# Reworking an antibody interface against a Leuconostoc DUF6290 protein

The starting design is an antibody Fv modelled against a DUF6290 family protein from Leuconostoc.

Target: MTKTLHVRLSDDDYEQIKIYAEFDHMSLSDYVRKTALHQNLDTNLYERIIYHTTTIASFDIFTVKEALAGEWETFSRAQKVTIGKRFAKQITDNNKRGLDKIVFVTTPKNKPQRYQFIG

Starting design: VH: QVQLVESGGGVVQPGRSLRLSCASSGFTSNRAGVHWVRQPPGKGLEWVAFIRYDASAKYYSDSVKGRFTISRDNSKNTVYLQMNSLRAEDTALYYCARGEVDRRTLKLRHYWGQGTLVTVSS VL: EIVLTQSPSSLSASVQDRVTITCRASQVIDTVLAWFQQKPGKAPKLLIYAASRLASGVPSRFRGSGSGTDFTLTISSLQPEDFATYYCQQNFDYPPTFGGGTKVDIK

A model of the two together, with the target as the first chain:
Amino acid sequence: MTKTLHVRLSDDDYEQIKIYAEFDHMSLSDYVRKTALHQNLDTNLYERIIYHTTTIASFDIFTVKEALAGEWETFSRAQKVTIGKRFAKQITDNNKRGLDKIVFVTTPKNKPQRYQFIG
Amino acid sequence: QVQLVESGGGVVQPGRSLRLSCASSGFTSNRAGVHWVRQPPGKGLEWVAFIRYDASAKYYSDSVKGRFTISRDNSKNTVYLQMNSLRAEDTALYYCARGEVDRRTLKLRHYWGQGTLVTVSS
Amino acid sequence: EIVLTQSPSSLSASVQDRVTITCRASQVIDTVLAWFQQKPGKAPKLLIYAASRLASGVPSRFRGSGSGTDFTLTISSLQPEDFATYYCQQNFDYPPTFGGGTKVDIK
């Protein structure tokens, strides 16, 4: 049995969600459903962060918190740790495969890891 | 089609105030951080201030901290720079700027306005 | 605050010349350096980010290199539209800072 949900979105939020769905190669409906069910928490995290690079404090330097912006505040402490570790692993794995769009930046150990967009 | 337009510059006496505007149009998303960068006539570039897309963080150079306030109204796609207690050394062409990652190439691009001139003189 | 020192402050060159501009940072900034071009009466234009990556729409005759503290912008074959002032800019630490600029004039 299928139910329909209607949601009101600002123009900016609508365009943002549409771009995310395009990066994930999903329809808008599929993307919204998977995101709401937390079924793509770390799926396409890399591409989502690339899109968000313009929202950070610098043009090409960011932390995961900065790149995820208001979405970050919806995560539990444990989810935040998981997201940070999985992003770092994806960067490491992509670097090994020569698929670099993001690299690590020298960061003091008592500060959140910083990244640079190198696309 | 895509552009940033600064406005609000002019000639004012020291100690007075001005409010600059940076209006954006034609972007796929107006959810972007915006920098103000100034250039005194015949001189180099100096970063002034930055505001995040949601206004949750604002940063200022030490030379303007406490006198300038950056803000934004996302419903108008406009960023503002309120400049109080203006000094002669604030005389400059003021640019606003933002970045964007090109969705097709995944390369960085900048957009800058053409600037608005602020002259502070007695 | 990170100081960027550009050299030379100005140079004269002919069309098709190879031009090299340097930028030295007062501390290690990894590859967090950008190069901008500015023509008189115009806003700056991003040429290079991440020390060596071409920005969207920038001709391949522009090349950036370096890491740590020493950075270079090279124009392999100068064109008439390349006569401008060039700035390096770091964004490694707050506040972002610019170099003093290098003016490239026609010989």

HC and LC mark heavy- and light-chain residues; unprefixed residues belong to the target. Numbering is sequential along each chain and follows no antibody convention.

The heavy chain lies along the stretch from T54 to F59, while the light chain covers V105, T106 and the target's C-terminal end. All structures are computed, and every effect described reflects a model's rating of the interface rather than a measurement. Each step modifies the baseline, the best design so far.

## Step 1: HC Y53F + HC V101I

HC Y53 rests against T55 and A69, and HC V101 against F117. Predicted affinity is essentially unchanged, so the baseline stays.

HC F53 keeps only T55, while HC I101 still meets F117. These conservative substitutions appear to preserve enough of the packing.

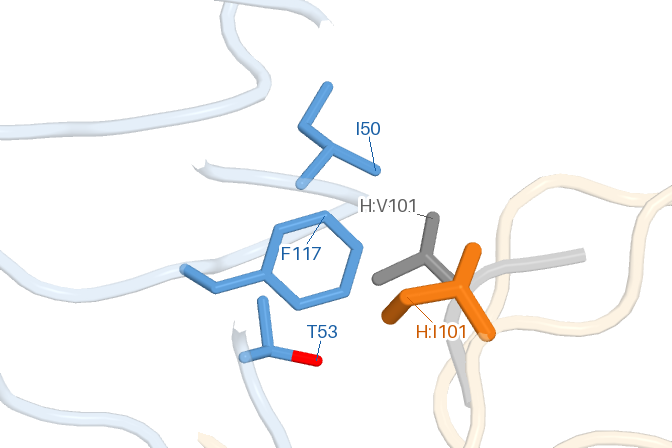
HC V101I near I50, T53 and F117, with the old side chain gray, the new one orange and target residues blue. Only one of the repeated predictions is pictured each time, with dashes for its possible hydrogen bonds; a bond that most other predictions lack is treated as absent in the text.

## Step 2: HC G33N + HC R52W

HC G33 shares a backbone hydrogen bond with T54; HC R52 only grazes T55, E66 and A69. The pair brings a predicted gain and becomes the baseline.

In a shifted pose, HC N33 hydrogen-bonds to D60, HC W52 lies against E66, and both touch I56. The added amide and broad aromatic ring may both help, but their effects cannot be separated.

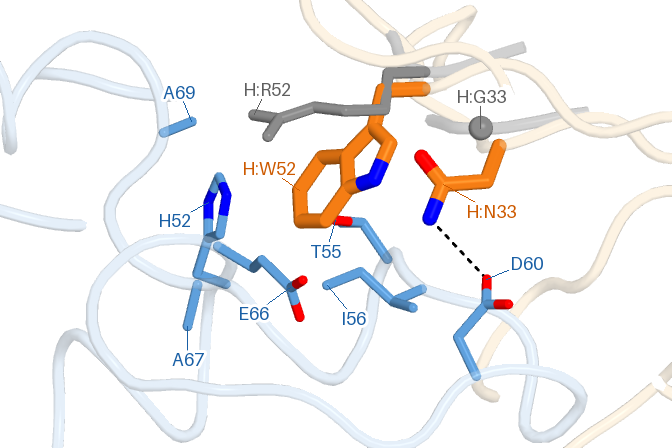
HC G33N + HC R52W amid T55, I56, D60, E66 and A69.

## Step 3: HC H110L

HC H110 sits against F59. With leucine, predicted affinity is higher, and the substitution is kept.

HC L110 retains that contact, LC A34 also reaches F59, and HC N33 meets A57. Nonpolar leucine probably suits the phenyl ring better than polar histidine does.

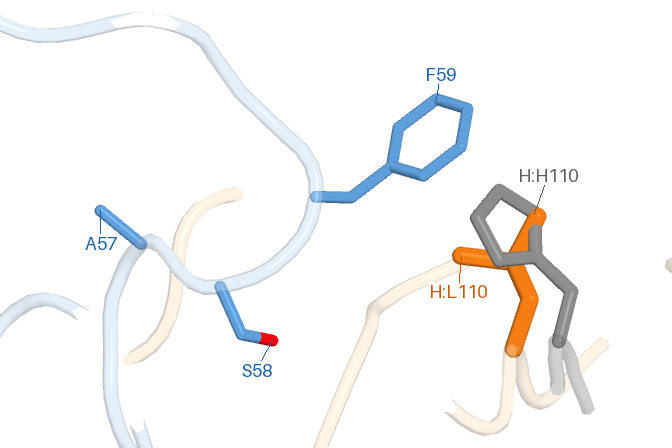
HC H110L beside A57, S58 and F59.

## Step 4: HC L108H + LC D30E + LC Y49F

HC L108 touches S58 and F59, LC D30 hydrogen-bonds to the backbone and side chain of T106, and LC Y49 contacts F117 and I118. The result is a predicted loss; the baseline stands.

LC E30 preserves both bonds, but HC H108 turns to F117, LC F49 keeps only I118, and HC L110 leaves F59. Thinner packing around F59 may contribute.

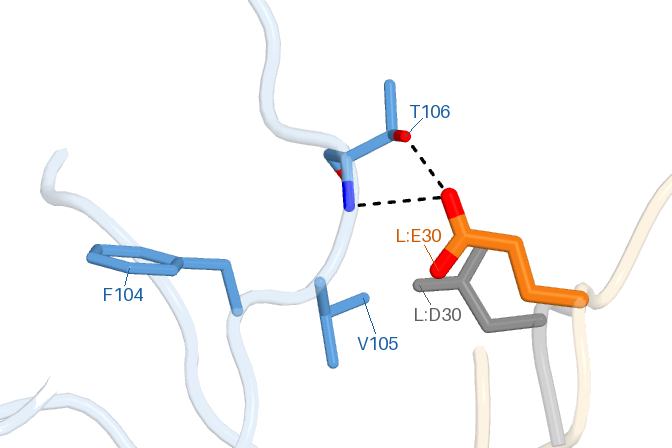
LC D30E near F104, V105 and T106, with the old binder overlaid on the new pose.

## Step 5: HC G99R + LC Y49R

HC G99 skims T55 and S58, while LC Y49 lies against F117 and I118. Predicted affinity is much lower, and both substitutions are discarded.

HC R99 meets S58, and LC R49 trades aromatic packing for a hydrogen bond to the G119 backbone. The pose moves, breaking the bonds from HC N33 and HC H35 to D60. Arginine may be too bulky for the glycine's space.

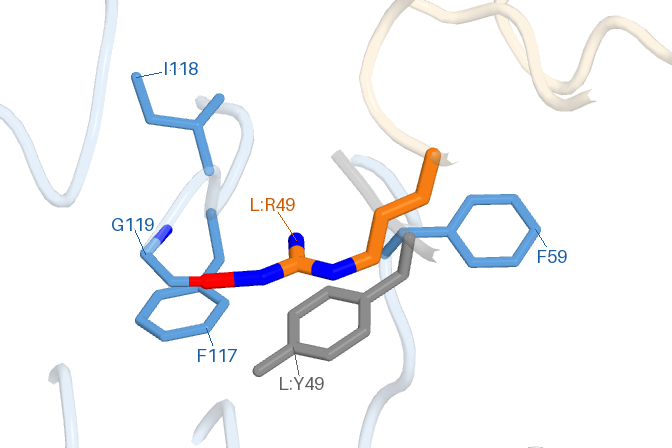
LC Y49R with F59, F117, I118 and G119.

## Step 6: HC L108M + LC D30S

HC L108 covers S58 and F59; LC D30 bonds to T106. A large predicted loss leaves the baseline in place.

HC M108 keeps leucine's contacts and adds A57, but LC S30 merely brushes V105. Heavy-chain backbone bonds to T54 and I56 also disappear. Releasing T106 is a plausible cause.

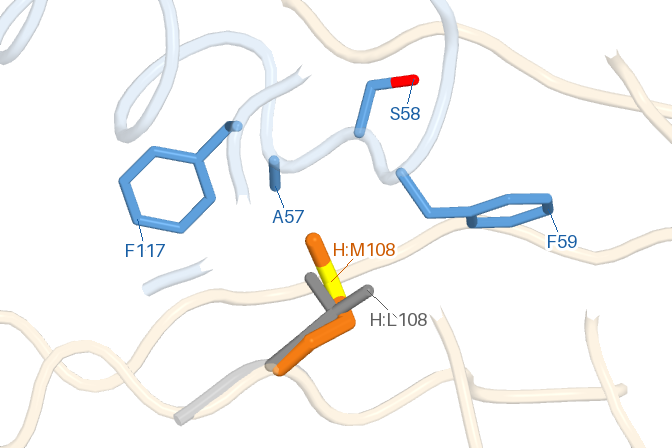
HC L108M among A57, S58, F59 and F117.

## Step 7: HC L106Y + LC V32S

HC L106 lightly contacts K101, F117 and G119, whereas LC V32 nestles among I61, V105 and Q116. Predicted affinity is lower, so neither substitution stays.

HC Y106 remains peripheral. LC S32 hydrogen-bonds to Q116 but gives up valine's packing, probably a poor exchange beside two hydrophobic residues.

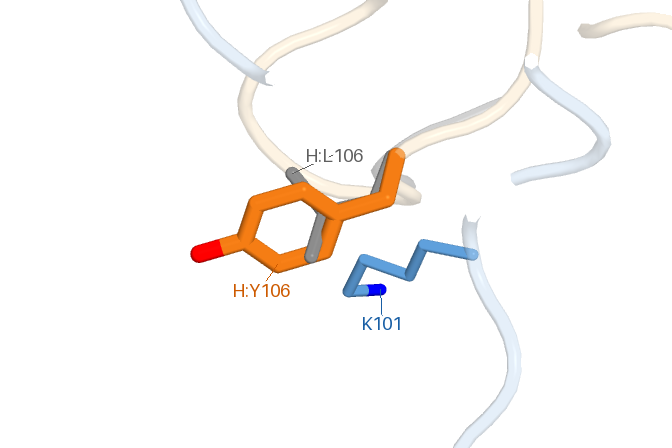
HC L106Y near K101, with the old binder overlaid on the new pose.

## Step 8: HC L108V

This time HC L108, the neighbour of S58 and F59, changes alone. Predicted affinity holds about level, and the baseline keeps leucine.

HC V108 contacts F117 instead, and LC Y49 gains a bond to the I118 backbone. The new contacts may offset those lost.

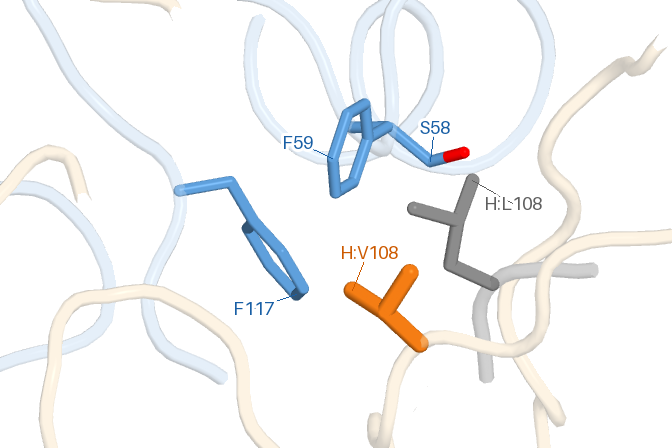
HC L108V with S58, F59 and F117.

## Step 9: HC A32V + LC D30S

HC A32 scarcely reaches T55 and I56, while LC D30 holds T106. The predicted loss is large, and the pair is dropped.

HC V32 presses against T55, the pose shifts, and HC N33 loses its bonds to I56 and D60. LC S30 again releases T106. Its presence in two large predicted losses makes it suspect, although neither isolates it.

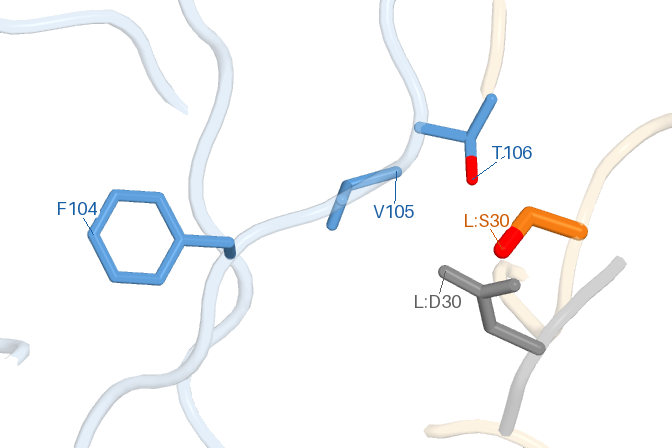
LC D30S beside F104, V105 and T106.

## Step 10: HC V101K + LC F92L

HC V101 touches T54 and F117 and shares a backbone bond with T54. LC F92 covers V105 and T106, its backbone bonding to R114. Predicted affinity comes out lower; the baseline remains.

HC K101 retains only the T54 packing, and LC L92 loses T106. Reduced nonpolar contact on both chains could explain the result.

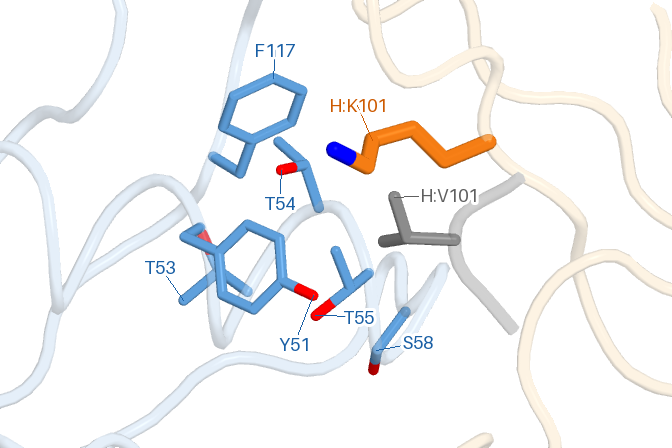
HC V101K near T54, T55, S58 and F117.

## Step 11: LC D30F + LC D93A

LC D30 bonds to T106, while LC D93 only brushes R114 in this baseline. Predicted affinity is far lower, and the variant is set aside.

The model cannot place this variant reliably, so contacts offer no explanation. Chemically, phenylalanine cannot reproduce aspartate's side-chain hydrogen bonds.

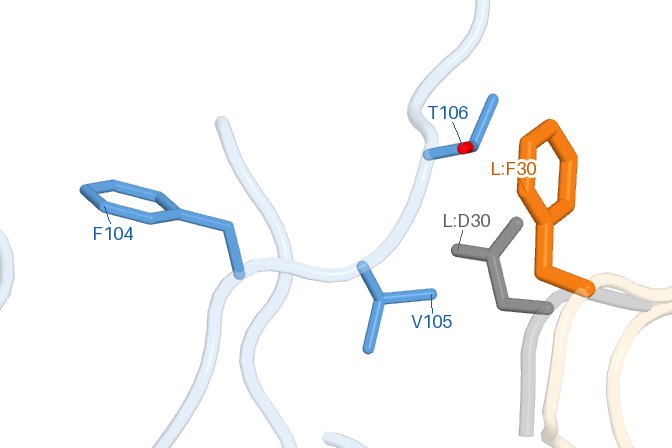
LC D30F near F104, V105 and T106, with the variant overlaid on the earlier design's pose.

## Step 12: HC N33R + LC R53Y

HC N33 touches A57 and bonds to D60 and the I56 backbone. LC R53 lies along I118, bonding to its backbone. A predicted loss follows, and neither substitution is kept.

The pose shifts as HC R33 meets S58, bonds to the I61 backbone and forms a salt bridge with E66. LC Y53 keeps only the packing. HC H35 and HC F50 also leave D60, so the new bridge apparently cannot repay what is lost.

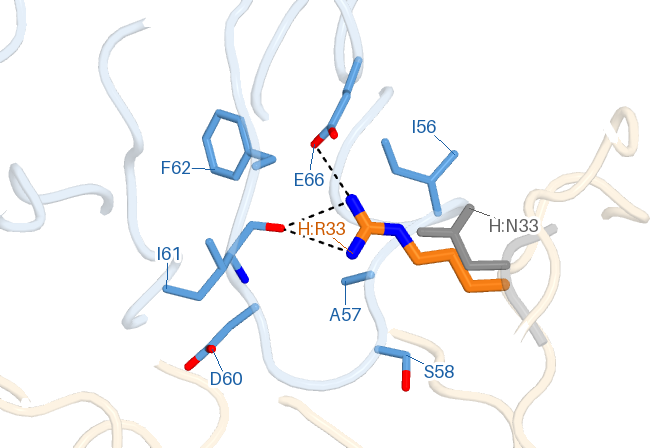
HC N33R amid I56, S58, D60, I61 and E66.

## Step 13: HC D54E

HC D54 makes glancing contact with A69. There is no clear predicted gain or loss, and the baseline is retained.

The longer HC E54 settles against A69, but HC Y53 loses I56 and A69, suggesting that contact is simply redistributed.

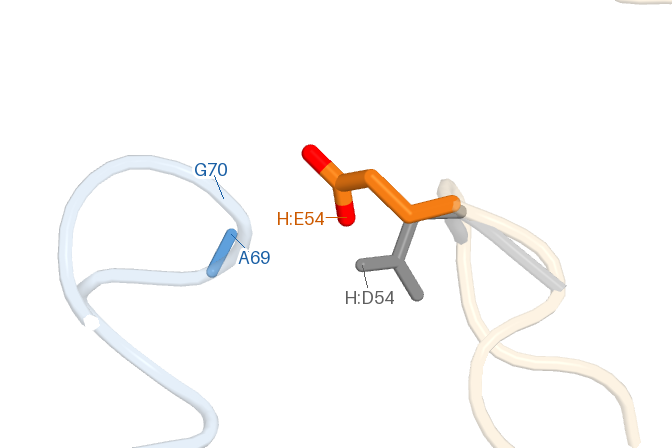
HC D54E beside A69 and G70.

## Step 14: HC S29Y + HC H35R + HC A57K

HC S29 and HC A57 have no consistent target partners; HC H35 hydrogen-bonds to D60. Predicted affinity is higher, and all three substitutions are adopted.

HC Y29 reaches T55, while HC R35 and HC K57 form salt bridges with D60 and E66, respectively. Charge pairing and added packing probably outweigh a few lost light-chain contacts, though no single substitution can take the credit.

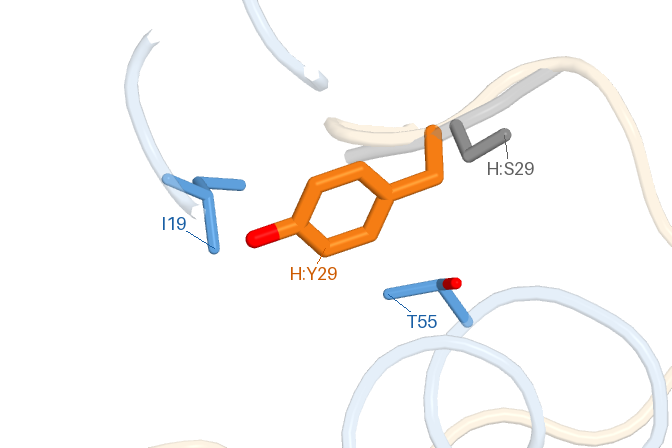
HC S29Y near I19 and T55, with the old binder overlaid on the new pose.

## The final design and what the target wants

The best design carries HC S29Y + HC G33N + HC H35R + HC R52W + HC A57K + HC H110L. Its predicted affinity is much higher than at the start, and its interface is modelled with moderate confidence.

Final design: VH: QVQLVESGGGVVQPGRSLRLSCASSGFTYNRANVRWVRQPPGKGLEWVAFIWYDASKKYYSDSVKGRFTISRDNSKNTVYLQMNSLRAEDTALYYCARGEVDRRTLKLRLYWGQGTLVTVSS VL: EIVLTQSPSSLSASVQDRVTITCRASQVIDTVLAWFQQKPGKAPKLLIYAASRLASGVPSRFRGSGSGTDFTLTISSLQPEDFATYYCQQNFDYPPTFGGGTKVDIK

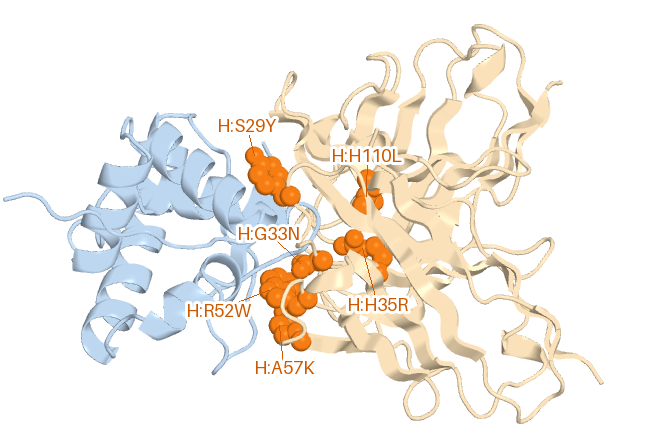
The final complex, with the target pale blue, the binder pale orange and side chains that differ from the start as orange spheres.

The predictions favor nonpolar packing around F59, most clearly through leucine at HC 110. They also favor complementary partners for the target's acids: asparagine at HC 33 and arginine at HC 35 for D60, and lysine at HC 57 for E66. Aromatics accompany these, with HC Y29 against T55 and HC W52 against A57, F62 and E66.

Evidence from combined substitutions supports keeping LC D30 bonded to T106, hydrophobic LC V32 and LC F92 around V105, and HC V101 against T54 and F117. Modelled affinity tends to suffer when polar residues replace that packing, when LC 30 loses its carboxylate, or when arginine at HC 33 or HC 99 accompanies a shift that breaks the D60 contacts.